The target was stage V sporulation protein S from Fannyhessea vaginae, or possibly one domain of it. The site, a helical surface and an adjoining loop near the N-terminus, faced an antibody Fv. Every structure and binding effect described here was computed, and nothing was measured.

Target sequence: MEFLKISTKSSPASIAGAIAGMVKDGVPVNLQAVGAGAVNQAIKAVAIARGFLIPVGLDISCSPTFADINIEGHDRTAIKIAVLVHHISQNTTL

Starting Fv: VH: QVQLQESGPGLVKPSQTLSLTCSFSGFSFSTSGVDLGWIRQPSGKGLEWLAHIDLFGDKYYNPSLKSRLTISKDTSKNQVSLKITSVTAADTAVYFCARLDFEDSPRIDWGQGTLVTVSS VL: DIQMTQSTSSLSASVGDRVTITCRASQDISNGLSWYQQKPGKAVKLLIYYASRLQSGVPSRFSGSGSGTDYTLTISSLQQEDFATYFCLQHHYNPYTFGQGTKLEIK

Numbering is sequential along each chain. H: and L: mark the antibody's heavy and light chains, and unprefixed residues belong to the target. Each mutant was made from and compared with the reference, the best design so far.

The first mutant was H:F102T/L:N94Q. In CDR-H3, H:Phe102 lay against Ala13, Ser14 and Phe52, while L:Asn94 in CDR-L3 touched Ser11 and shared a backbone hydrogen bond with Lys9. The calculation strongly disfavored the pair. No reliable binding pose emerged, and neither mutation could be blamed individually.

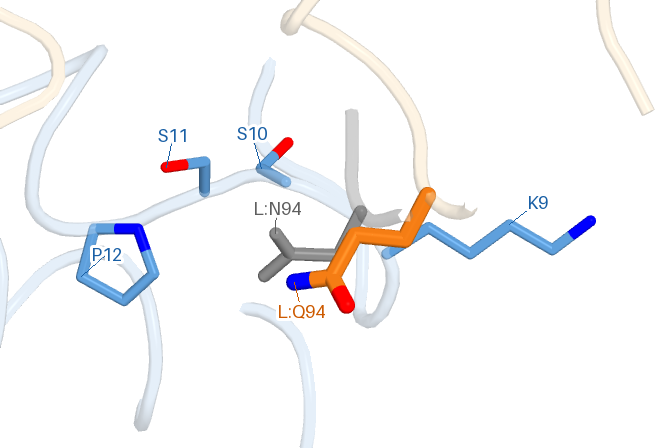
L:N94Q overlaid on the reference pose near Lys9 and Ser11, with the old side chain gray, the new one orange and target residues blue. Throughout, dashed lines are the polar contacts of just the one model drawn; the description keeps to bonds found in a majority of the models.

H:F102S changed only the ring that met Ala13, Ser14 and Phe52. Predicted affinity fell sharply. Again the antibody could not be placed with confidence, suggesting that a small polar side chain could not cover this largely nonpolar patch.

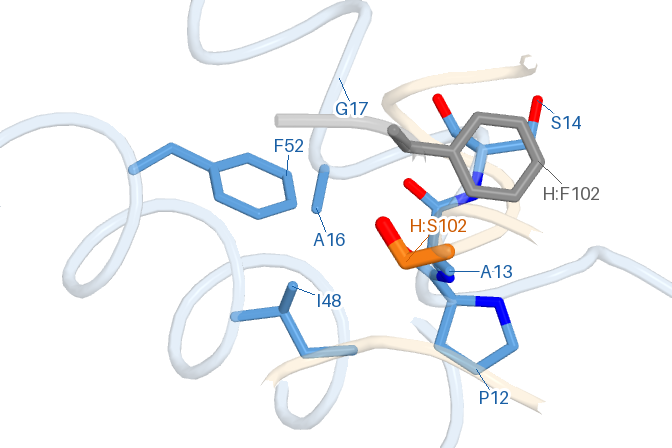
H:F102S overlaid on the reference pose, near Ala13, Ser14 and Phe52.

H:F102Y/L:Y50V added a hydroxyl to that ring and replaced L:Tyr50 of CDR-L2, which rested on Gly17 and Ala18 and hydrogen-bonded to the backbone of Ser14 and Ala18. This mutant scored far below the reference. The pose shifted, with H:Tyr102 meeting Ala13, Ile48 and Phe52 and L:Val50 finding no stable partner. CDR-H2 gained polar contacts with Gln41 and Lys44, but the salt bridge from L:Arg53 to Asp25 was lost. Either mutation could have driven the shift.

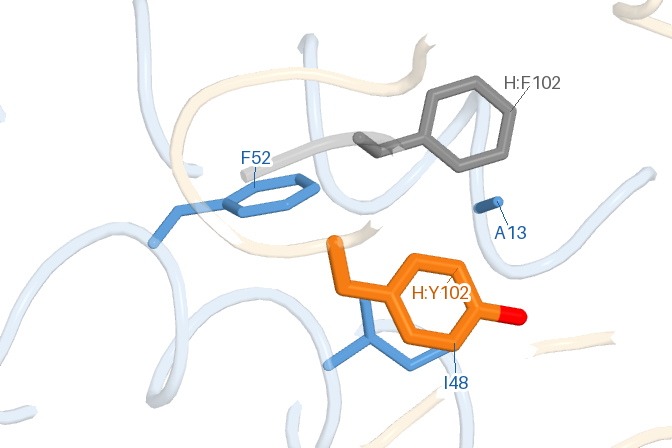
H:F102Y with Ala13, Ile48 and Phe52, the reference overlaid on the new pose.

In H:D104E/L:S30I, the CDR-H3 aspartate had formed a salt bridge with Lys24, whereas the CDR-L1 serine had no lasting contact. The combination was predicted to strengthen binding and became the reference. H:Glu104 did not keep the bridge, but L:Ile30 reached Lys5, and L:His92 gained a hydrogen bond to Ser10. Added packing against the target's loop was a plausible cause, although the mutations were never separated.

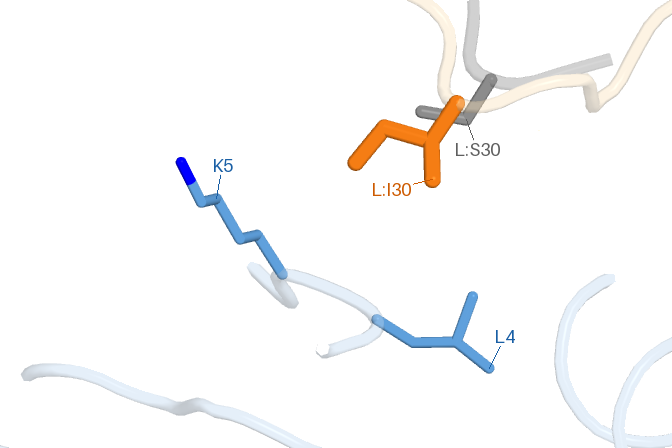
L:S30I beside Leu4 and Lys5.

H:S32P altered a CDR-H1 serine that had no consistent contact with the target. The calculation favored it, and it was carried forward. The proline only grazed Phe52, while L:His92 gained packing against Ser10. Such small changes hardly explained the gain, though proline may have stiffened CDR-H1 in a useful shape.

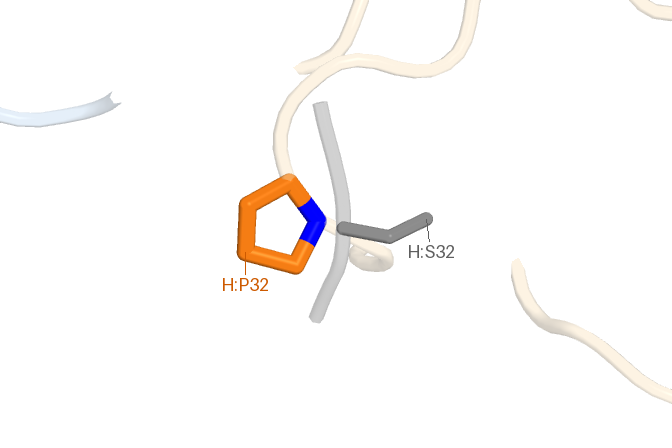
H:S32P, with no target residue near enough to draw.

H:Y60V replaced a CDR-H2 tyrosine that just brushed Gln41. Predicted affinity stayed about level, so the reference was kept. Valine made no stable contact, and H:Phe56 lost its packing against Pro12. The tyrosine ring apparently contributed little.

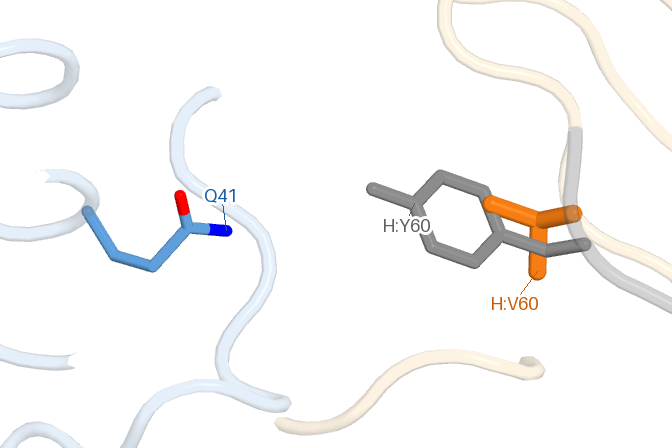
H:Y60V beside Gln41.

L:Y93F removed the hydroxyl from a CDR-L3 ring lying against Lys9. The mutant scored about the same as the reference and was not adopted. Phenylalanine preserved the contact, so the hydroxyl seemed dispensable.

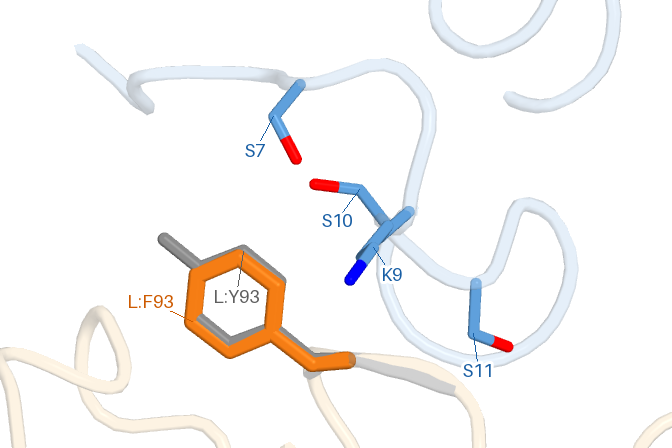
L:Y93F with Ser7, Lys9, Ser10 and Ser11.

H:D58S removed a CDR-H2 charge that had paired with Lys44 in the starting design but only skimmed it in the current reference. The mutation was expected to hurt binding. Serine held no contact, L:Ile30 lost packing against Leu4, and L:His92 lost both a hydrogen bond to the Lys5 backbone and its packing against Ser10. Even a loose attraction to Lys44 may have helped orient the antibody.

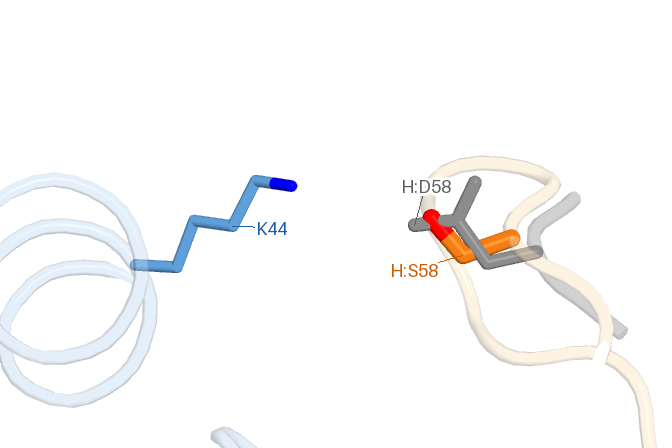
H:D58S beside Lys44.

L:H92L changed a CDR-L3 histidine that hydrogen-bonded to Ser10 and the Lys5 backbone, pressed against Ser10 and Ile15, and paired its own backbone with that of Ser11. Predicted affinity fell steeply. Leucine retained the backbone pairing and the Ile15 contact but neither side-chain hydrogen bond. L:Tyr93 picked up Ser10, while L:Tyr50 lost packing against Ser14. Nonpolar bulk was probably a poor substitute for a ring that could satisfy the loop's polar groups.

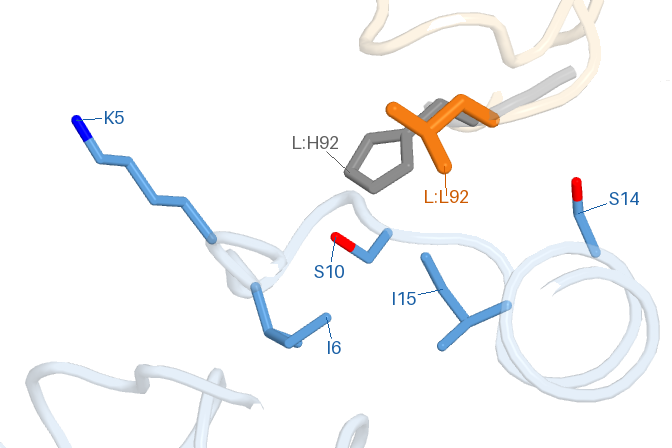
L:H92L among Lys5, Ile6, Ser10, Ser14 and Ile15.

H:G33V/H:E103S changed a CDR-H1 glycine in marginal contact with Ala13, Ile48 and Phe52, along with a CDR-H3 glutamate that leaned on Phe52. The calculation showed no clear preference, and the reference stood. H:Val33 settled against Ile48 and Phe52, and H:Ser103 still met Phe52. Either the extra packing was worth little or the two mutations offset each other.

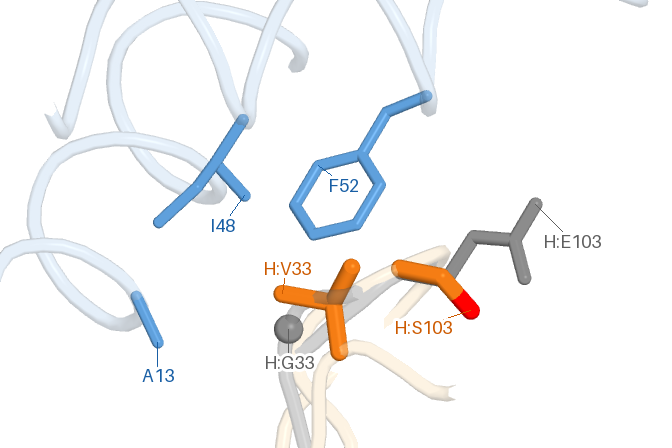
H:G33V/H:E103S with Ala13, Ile48 and Phe52.

H:F102V/L:Y50N replaced both the ring covering Ala13, Ser14 and Phe52 and the ring lying along Ser14, Gly17 and Ala18. Together they were predicted to weaken binding greatly. H:Val102 kept Ala13 and Phe52 but lost Ser14, and L:Asn50 held nothing steadily. Other contacts rearranged, with H:Pro32 gaining Gly51 and Phe52 and L:Arg53 losing Gly21. The smaller side chains probably left the helix poorly covered, though their separate costs were unknown.

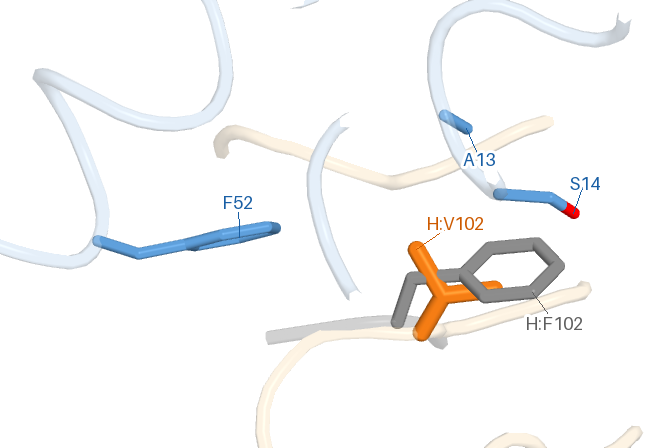
H:F102V with Ala13, Ser14 and Phe52.

H:E103G/L:Y50Q removed the side chain leaning on Phe52 and exchanged the tyrosine bonded to the Ser14 and Ala18 backbone. The result was heavily disfavored by the calculation. H:Gly103 scarcely reached Phe52, and L:Gln50 had no stable contact. CDR-H2 traded packing against Pro12 and Ile48 for polar contacts with Gln41 and Lys44. Glutamine likely could not mimic a flat ring against the helix, although glycine may also have loosened CDR-H3.

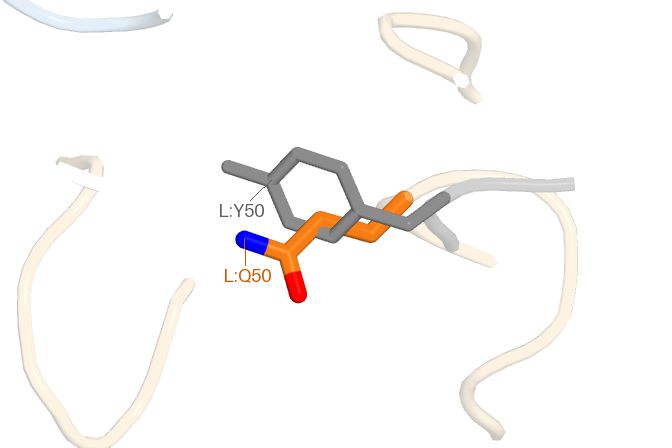
L:Y50Q, with the reference overlaid on the new pose and no target residue near enough to draw.

H:F102Y was then tried alone, on the ring contacting Ala13, Ser14 and Phe52. Predicted affinity was essentially unchanged, and phenylalanine was retained. Tyrosine made the same contacts, so either ring appeared to fit. This pointed to L:Y50V as the likelier problem in the earlier pairing, although the reference had since changed.

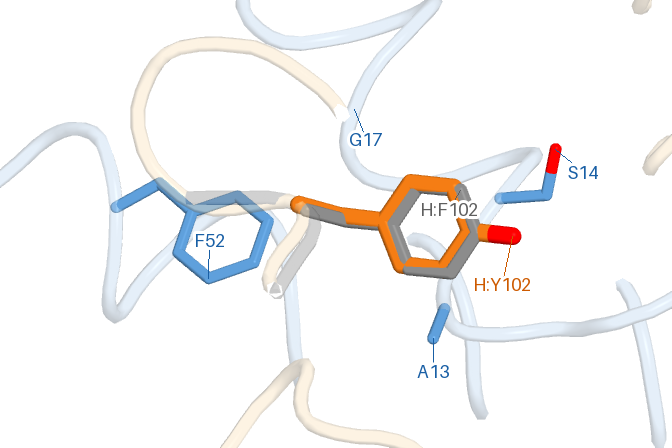
H:F102Y with Ala13, Ser14, Gly17 and Phe52.

L:Y96A truncated a CDR-L3 tyrosine that both rested against Ser11 and hydrogen-bonded to it. This was expected to hurt binding severely. Alanine kept neither interaction, and light-chain packing against Leu4, Ser14 and Gly21 also disappeared. The tyrosine may therefore have helped seat the whole light chain.

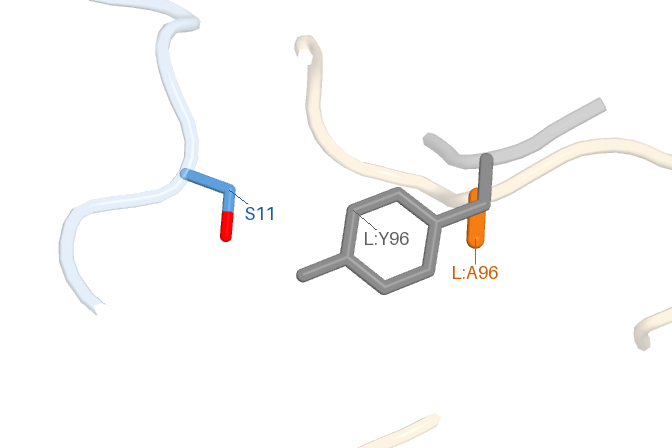
L:Y96A beside Ser11.

H:E103R reversed the charge of the CDR-H3 residue lying against Phe52. Predicted affinity rose, and the mutant became the reference. Arginine also lay against Phe52 and formed no new salt bridge, so the contacts alone did not explain the gain. A cation–π interaction with the ring was one possibility.

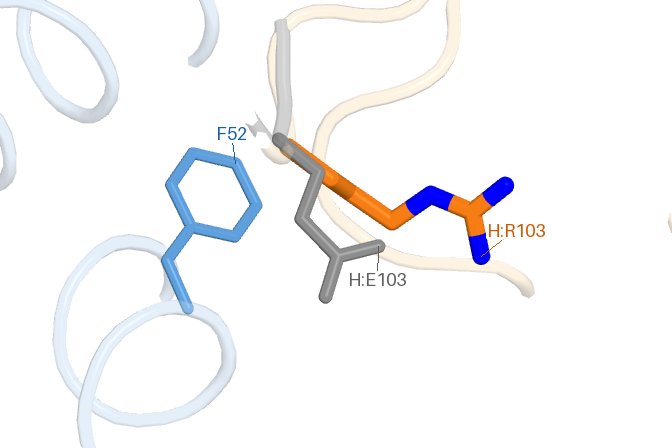
H:E103R beside Phe52.

The best design overall carried H:S32P/H:E103R/H:D104E/L:S30I. It scored far above the starting Fv, and its interface was predicted with confidence.

Final Fv: VH: QVQLQESGPGLVKPSQTLSLTCSFSGFSFSTPGVDLGWIRQPSGKGLEWLAHIDLFGDKYYNPSLKSRLTISKDTSKNQVSLKITSVTAADTAVYFCARLDFRESPRIDWGQGTLVTVSS VL: DIQMTQSTSSLSASVGDRVTITCRASQDIINGLSWYQQKPGKAVKLLIYYASRLQSGVPSRFSGSGSGTDYTLTISSLQQEDFATYFCLQHHYNPYTFGQGTKLEIK

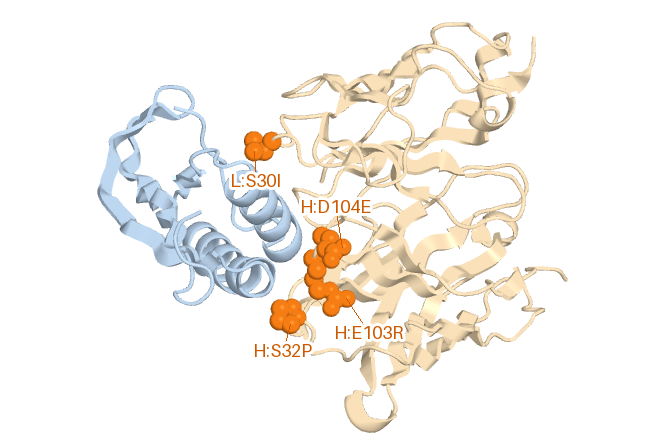
The final complex, with the target pale blue, the antibody pale orange and the mutated side chains as orange spheres.

For this target, the predictions favored aromatic rings against the helices and hydrogen-bonding side chains against the N-terminal loop. The patch of Ala13, Ser14 and Phe52 called for phenylalanine or tyrosine at H:102, and the loop for histidine at L:92 and tyrosine at L:96. Tyrosine at L:50 appeared to suit the flat surface at Gly17 and Ala18, though it was never mutated alone. The model also retained H:Leu55 and H:Phe56 on Ile48, L:His91 on Ser14 and L:Arg53 on Asp25, all untested.

Around this core, the calculation preferred proline at H:32, aspartate at H:58, arginine at H:103, and isoleucine at L:30 together with glutamate at H:104. It tolerated valine at H:60 and phenylalanine at L:93. The changes to avoid, according to the predictions, were shrinking the central aromatic residues and trading side-chain hydrogen bonds to the loop for nonpolar bulk.